# An antibody Fv against the core-binding domain of XerC

The target is the core-binding domain of the tyrosine recombinase XerC from Chlamydia caviae.

Target sequence: MISAFYAFLDYLKNIKTASPHTLRNYCIDLNSFKSFLEKQGELSPSSPICLLTKERKETELPFSLFTKDSVRLYVLELMQENKAKRTIKRRLSAIKSFSQYCI

Starting heavy chain (HC) and light chain (LC), each numbered sequentially: VH: QVQLVQSGAEVKKPGSSVKVSCKASGYIFYLFHISWVRQAPGQGLEYLGIIDPKDGETNYNEKFKGRVTITADKSTSTAYMELSSLRSEDTAVYYCARGALLPSITGASIKVWGQGTMVTVSS VL: DVVMTQSPLSLPVTLGQPASISCRSSQSLLDSDGNNYLYWFQQRPGQSPRRLIYKASNRDSGVPDRFSGSGSGTDFTLKISRVEAEDVGVYYCMQSLQLPITFGQGTKLEIK

Here is the predicted structure of the unmutated complex.
Amino acid sequence: MISAFYAFLDYLKNIKTASPHTLRNYCIDLNSFKSFLEKQGELSPSSPICLLTKERKETELPFSLFTKDSVRLYVLELMQENKAKRTIKRRLSAIKSFSQYCI
Amino acid sequence: QVQLVQSGAEVKKPGSSVKVSCKASGYIFYLFHISWVRQAPGQGLEYLGIIDPKDGETNYNEKFKGRVTITADKSTSTAYMELSSLRSEDTAVYYCARGALLPSITGASIKVWGQGTMVTVSS
Amino acid sequence: DVVMTQSPLSLPVTLGQPASISCRSSQSLLDSDGNNYLYWFQQRPGQSPRRLIYKASNRDSGVPDRFSGSGSGTDFTLKISRVEAEDVGVYYCMQSLQLPITFGQGTKLEIK
């Protein structure tokens, strides 16, 4: 799943020509979801996704953890952390766009 | 916040059964396994068994097979452990615990613990 | 069953000094995924166990950084760099690579 995150960000940069600000926001939002899945699956924490790094270390995050139910659990956690509704909506939108890219 | 709240202390006679409940909150119940572990007074931790609430798949420690039944009710987000044919050596604190998001009971972890339920078996 | 053996079983430590607890398994806990299915718990007097370390070396959030786990295969260590009064309790290692899940005997940490 980590390689898919990078592929999606490369697609946004090179094909969709997303601005640096838009790419940064996607990185922030996708890293939040990545960290959540790593925590819930008790995987070793990996480096944040960043297009500027020379090394894209691959401790693979299994796609089996990416389900509708894990996204619902993520939303529940964000609400329990008192995240603003607009922040939750933005993070879900980023996940939805990533999911659409992977199809 | 993830919480596991267990039923209250019980005093039982030898040969009877006990059923301990474990009510889960703060997460989606059927996505995580529930393990049961006991601790006799002054003793270490001992695994009883595990359940996947999604499909009801279980594994029991062979030491207790035939006496332990673990079930889950998705509608109430509650797991249960029943121990039959009670003996004095079954006197212990019984814990439920939850681990990581996993697709099977193999490789299950334990992280969040219930408060424990004291079961005293005496005549 | 995988036998988990802790040493020492009793560990008196001077406040502010380091402490080290060993855990050995009768079989390798290293899986083909590169992870060691080895966990460390702390049980303070009268409380439920609290997890400190998952998969041998990963500290749970909220666990002080004076706690560290190391080791691989059959030989694992929990270290406390500077023991504090709140660290009193019993420490357990656990493996979950194979069912049944099994625990070490426990190490009782006390302040001298």

Every structure and binding outcome here is computed, and none has been measured.

## HC loops against the target's helices

What follows from swapping I to E at HC position 28, L to N at HC position 101 and Y to F at LC position 54? HC I28 rests on target R72 and L73, and LC Y54 on target E42. HC L101 lies against target Q40 and L65, with a backbone-to-backbone hydrogen bond to Q40.

Predicted binding is greatly reduced, and no reliable pose emerges. Polar side chains may suit the hydrophobic contacts poorly, though no single swap can be blamed. The starting design remains the reference, the best so far, on which each step builds.

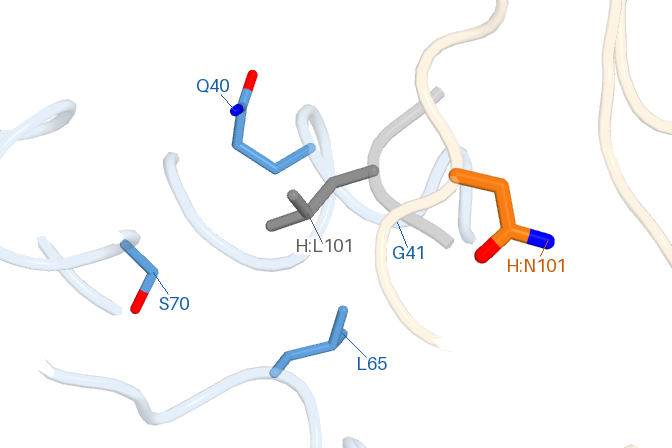
L to N at HC position 101, with the old side chain gray, the new one orange, and target Q40, G41, L65 and S70 blue. In every panel, a dashed line is a polar contact in that particular model; the discussion ignores those that don't recur across predictions.

How does L to F at HC position 101 fare alone, at that same site beside target Q40 and L65?

It reduces predicted binding and leaves the pose uncertain. Hydrophobicity seems insufficient here, perhaps because a rigid ring fits less well than an aliphatic chain.

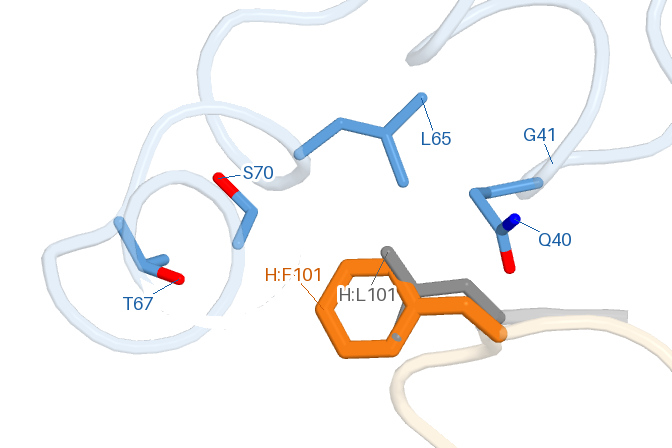
L to F at HC position 101, near target Q40, L65 and S70.

What if the HC takes L to Y at position 31, F to S at position 32 and G to N at position 99? L31 touches target D69, F32 touches target L73, and G99 has no lasting contact.

Predicted binding is sharply reduced, with no dependable pose. Losing the ring against target L73 is one plausible cause, but the swaps cannot be separated.

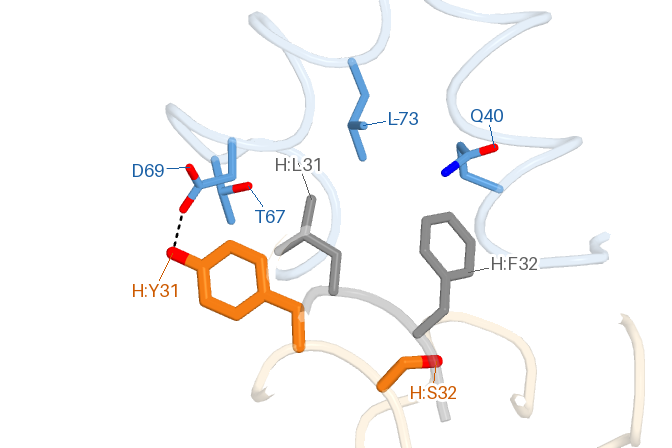
L to Y at HC position 31 and F to S at HC position 32, near target D69 and L73.

What comes of Y to H at HC position 30 with G to H at HC position 107? Y30 leans on target D69 and hydrogen-bonds to it, while G107 has no regular partner on the target.

Predicted binding is improved, and both swaps enter the reference. HC H30 keeps the hydrogen bond without the packing, and HC H107 makes no consistent contact. A smaller polar ring may suit the charged aspartate better.

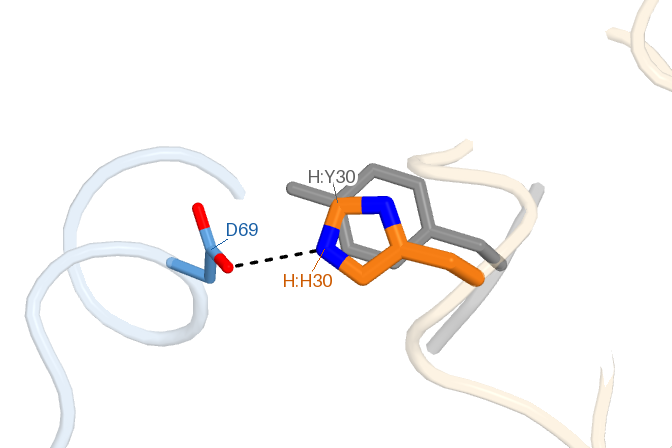
Y to H at HC position 30, beside target D69.

HC F32 lies against target L73, so what does F to T at position 32 do?

The swap reduces predicted binding. Threonine loses the contact, probably because it is too short. HC H30, L31 and A100 also lose their links to target D69, L73 and G41, respectively. New contacts from HC Q1 to target Q80 and HC L101 to target L73 apparently fail to compensate.

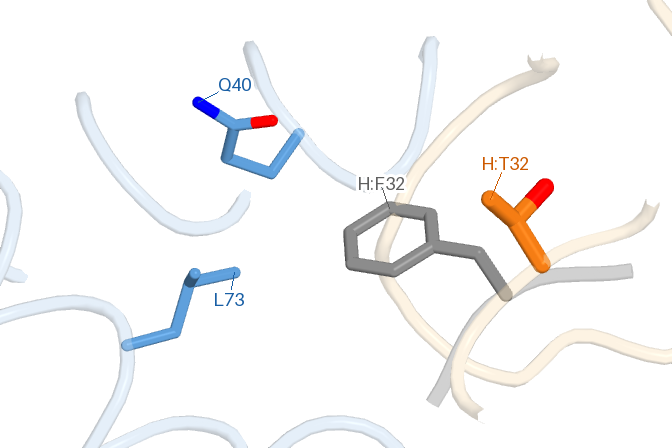
F to T at HC position 32, near target Q40 and L73.

What happens with Y to W at HC position 27, P to L at HC position 103 and Y to L at LC position 39? HC Y27 grazes target L73 and L76, HC P103 grazes target S64, and LC Y39 just reaches target E42.

Predicted binding is slightly reduced. HC W27 stays marginal, HC L103 settles against target L65, LC L39 loses touch, and LC N35 gains a hydrogen bond to target S44. These contacts do not readily explain the decline.

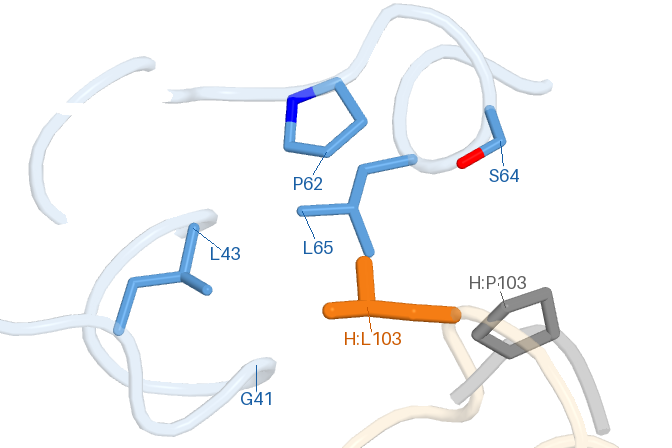
P to L at HC position 103, near target S64 and L65.

HC H30 hydrogen-bonds to target D69. How does H to F at position 30 compare?

Predicted binding is probably reduced. Phenylalanine touches D69 but cannot hydrogen-bond to it, which may outweigh a new bond from the backbone of LC D33 to target K57.

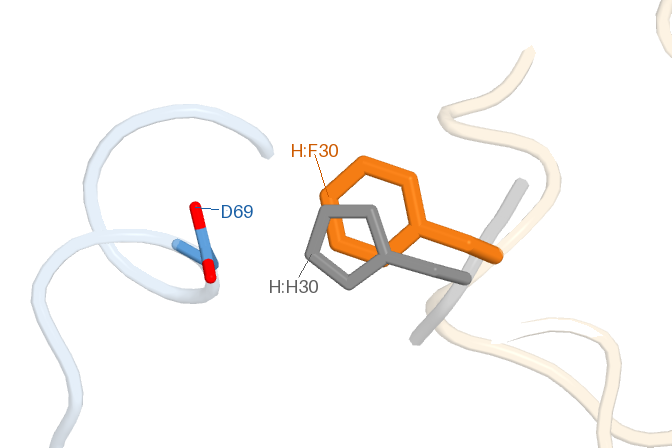
H to F at HC position 30, beside target D69.

What about L to M at HC position 101, where leucine meets target Q40 and L65?

Predicted binding is improved, so M101 joins the reference. It preserves those contacts, including the backbone bond, and also reaches target S70. A flexible, unbranched chain probably follows this surface better than leucine or phenylalanine.

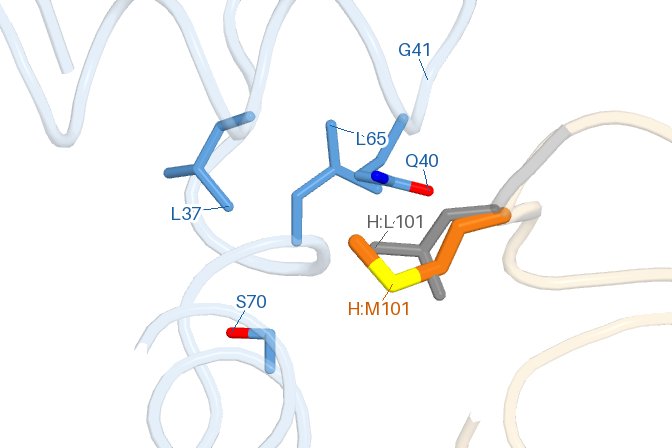
L to M at HC position 101, among target L37, Q40, L65 and S70.

## CDR-H1, CDR-H3 and their neighbours

How does the HC respond to Y to V at position 27, L to Y at position 31 and A to R at position 100? Y27 brushes target L73, L31 rests on target D69 and L73, and A100 sits against target G41 and E42.

Predicted binding is greatly reduced, and the Fv cannot be placed reliably. Crowding by the larger side chains at HC positions 31 or 100 is a possible reason.

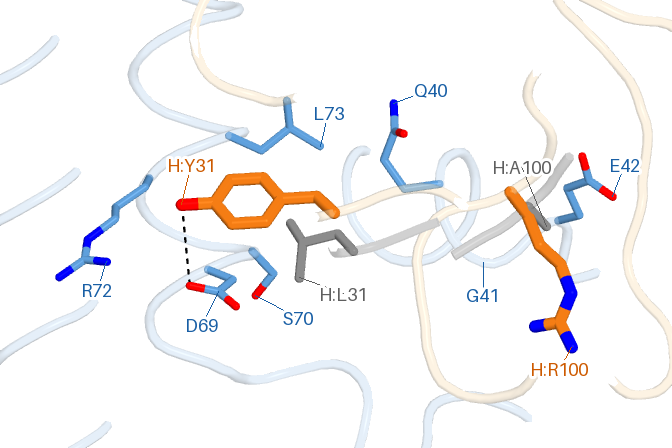
L to Y at HC position 31 and A to R at HC position 100, near target G41, E42, D69 and L73.

What results from H to N at HC position 33, L to G at HC position 102 and L to T at LC position 97? HC L102 skims target G41, and the others make no persistent contact.

The combination improves predicted binding, and all three swaps are carried forward. HC G102 lightly touches target L65, while HC N33 and LC T97 still lack a target partner. The contacts leave this gain unexplained.

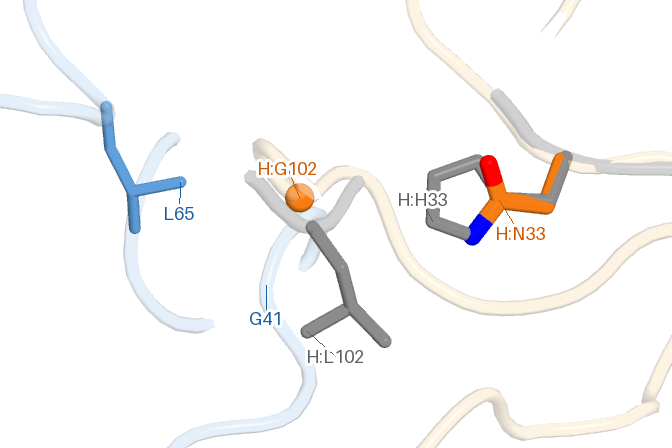
L to G at HC position 102 and H to N at HC position 33, with target G41 and L65.

With HC G102 only grazing target L65, what does the reversal, G to L at position 102, do?

Predicted binding is essentially unchanged, and the reference keeps glycine. Leucine again skims target G41, and HC I28 gains contact with target L76. The previous gain therefore probably came from HC N33, LC T97 or both, perhaps through loop shape.

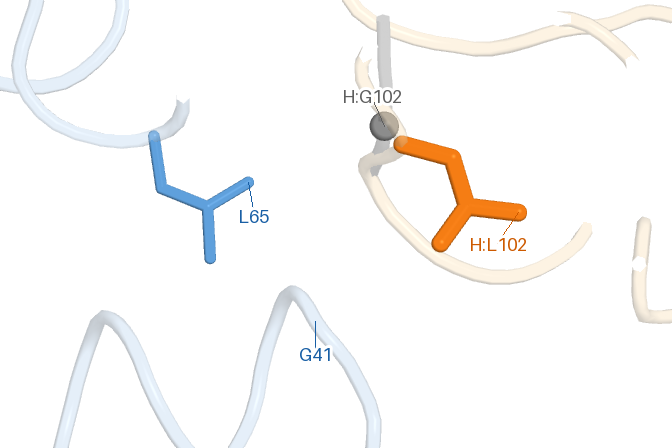
G to L at HC position 102, near target G41 and L65.

What if H to Y at HC position 30 accompanies A to D at HC position 100? H30 hydrogen-bonds to target D69, and A100 abuts target G41 and E42.

The pair strongly reduces predicted binding and yields no trustworthy pose. An aspartate beside target E42 could bring charge repulsion, though the tyrosine may contribute too.

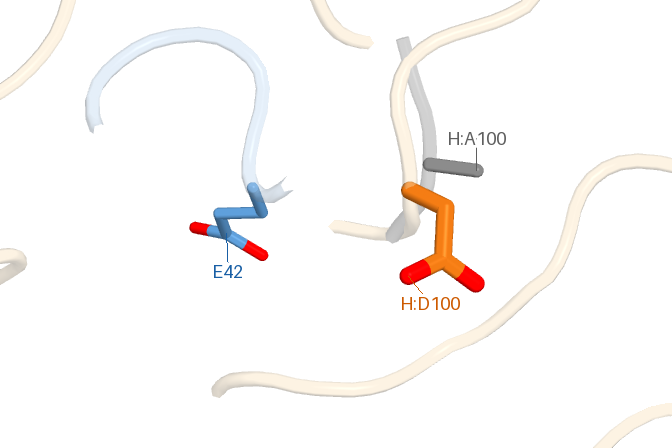
A to D at HC position 100 near target E42, with the old binder overlaid on the new pose.

How do I to H at HC position 28, L to I at HC position 31 and N to H at LC position 35 fare together? HC I28 contacts target R72 and L73, HC L31 contacts target D69 and L73, and LC N35 has no stable contact.

Predicted binding is greatly reduced. Yet both HC positions keep their partners, LC H35 hydrogen-bonds to target E60, and HC H30 adds packing against target D69. The contacts do not account for the loss: touching the same residues need not mean fitting equally well.

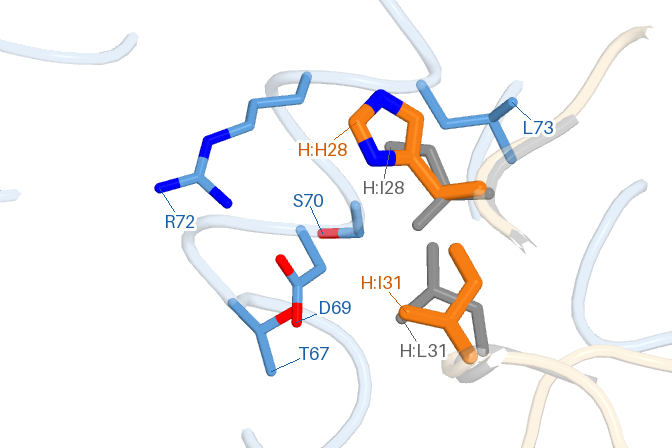
I to H at HC position 28 and L to I at HC position 31, near target D69, R72 and L73.

What is the effect of A to F at HC position 100 with M to Y at HC position 101? A100 meets target G41 and E42, while M101 lies along target Q40, L65 and S70 and bonds to the Q40 backbone.

Predicted binding is reduced, although these contacts survive. HC Y101 even adds hydrogen bonds to target T67 and the L65 backbone, and HC Q1 and G26 engage target Q80. Accommodating the rings may cost more than the new contacts repay.

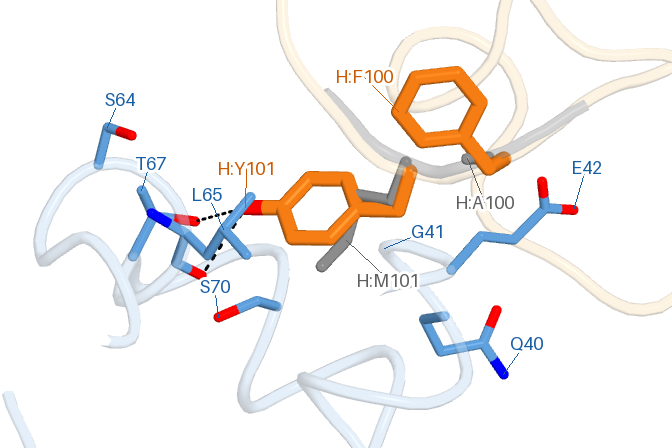
A to F at HC position 100 and M to Y at HC position 101, near target Q40, E42, L65 and T67.

What does H to Y at HC position 30 do by itself, given histidine's hydrogen bond to target D69?

It reduces predicted binding. Tyrosine presses against target D69 and hydrogen-bonds to both D69 and R72, and the HC G26 backbone bonds to target Q80, so lost contacts are not the explanation. The result suggests that H30 contributed to the gain when it arrived with HC H107.

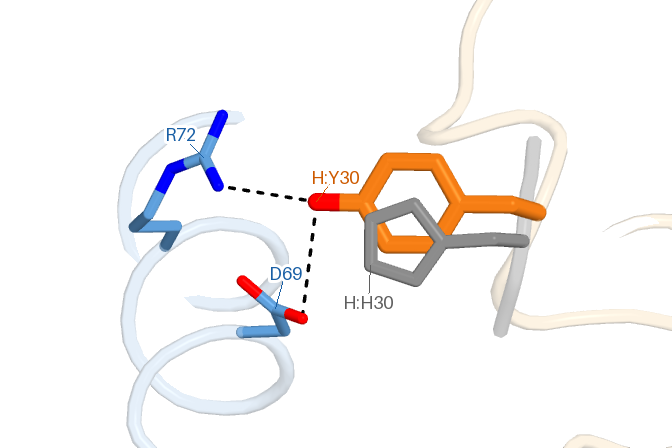
H to Y at HC position 30, beside target D69 and R72.

## The LC and HC around target E42

What follows from I to K at HC position 28, A to H at HC position 100 and Y to R at LC position 39? HC I28 rests on target R72 and L73, HC A100 on target G41 and E42, and LC Y39 brushes E42.

Predicted binding is sharply reduced, and the pose is unresolved. Lysine may be repelled by target R72, or the other swaps may crowd target E42.

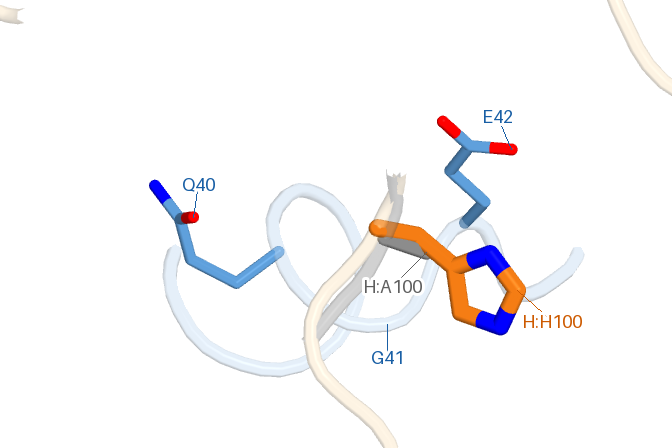
A to H at HC position 100, near target Q40, G41 and E42.

HC S109 hydrogen-bonds to target E42, and LC K55 to that residue's backbone. What happens with S to Y at HC position 109 and K to W at LC position 55?

Together they greatly reduce predicted binding, leaving no credible pose. Bulky rings plausibly disrupt the polar network around the glutamate, though either swap could be responsible.

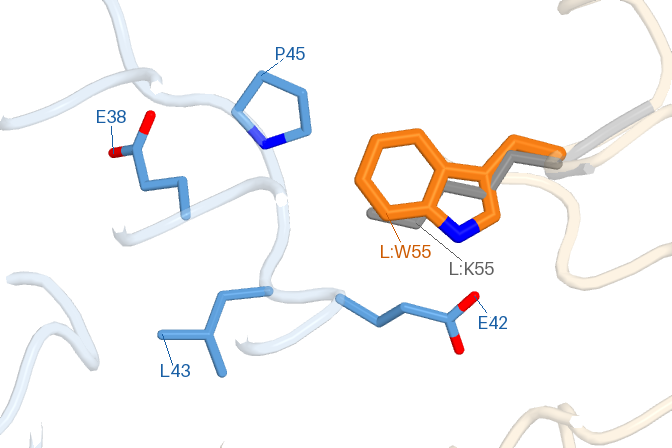
K to W at LC position 55 near target E38, E42, L43 and P45, with the old binder overlaid on the new pose.

How do G to N at HC position 26 and Y to H at LC position 54 compare with the reference? HC G26 grazes target L76 and Q80, and LC Y54 lies against target E42.

Predicted binding is reduced. HC N26 only skims target Q80, and LC H54 scarcely reaches target E42. HC I28 also trades target R72 for D69 and L76. The smaller ring may cover E42 less well, but the HC shift could matter too.

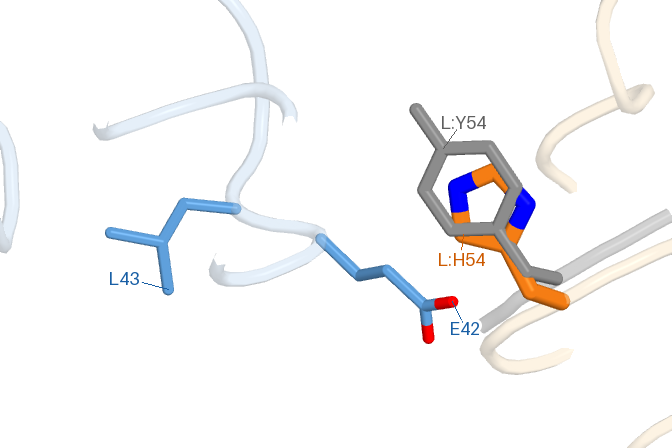
Y to H at LC position 54, near target E42 and L43.

## The interface as a whole

The best design carries Y to H at position 30, H to N at position 33, L to M at position 101, L to G at position 102 and G to H at position 107 in the HC, plus L to T at position 97 in the LC. Its predicted binding is greatly improved over the start, and its interface is modelled with moderate confidence.

Its sequence is: VH: QVQLVQSGAEVKKPGSSVKVSCKASGYIFHLFNISWVRQAPGQGLEYLGIIDPKDGETNYNEKFKGRVTITADKSTSTAYMELSSLRSEDTAVYYCARGAMGPSITHASIKVWGQGTMVTVSS VL: DVVMTQSPLSLPVTLGQPASISCRSSQSLLDSDGNNYLYWFQQRPGQSPRRLIYKASNRDSGVPDRFSGSGSGTDFTLKISRVEAEDVGVYYCMQSTQLPITFGQGTKLEIK

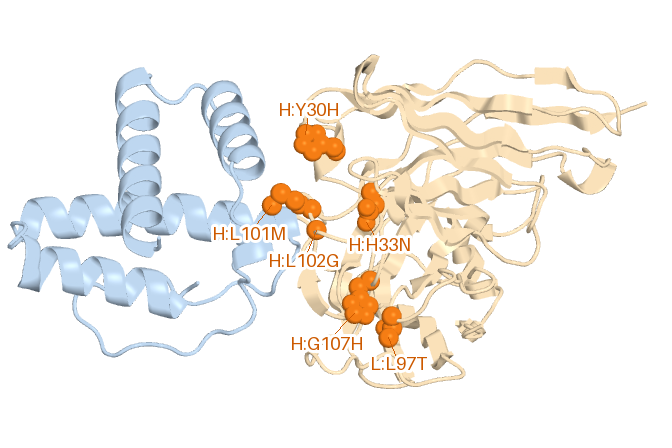
The whole complex, with the target pale blue, the binder pale orange, and side chains that differ from the start as orange spheres.

Along the target helix bearing D69, R72 and L73, the predictions favor hydrophobic HC I28, L31 and F32, with histidine at HC position 30 as a compact hydrogen-bond partner for D69. Against target Q40, L65 and S70, they favor flexible methionine at HC position 101, its backbone bonded to Q40.

Around target E42, they favor keeping small HC A100, the hydrogen bonds from HC S109 and LC K55, and the ring of LC Y54. LC R51 supplies a salt bridge to E42, though no step tests it.

The predictions disfavor threonine at HC position 32, phenylalanine at HC position 101, and tyrosine or probably phenylalanine at HC position 30. Combined swaps also argue, less directly, against polar residues at HC position 28, large or charged ones at HC position 100, and added bulk around target E42. Overall, they favor side chains that fit this surface over ones that merely add contacts.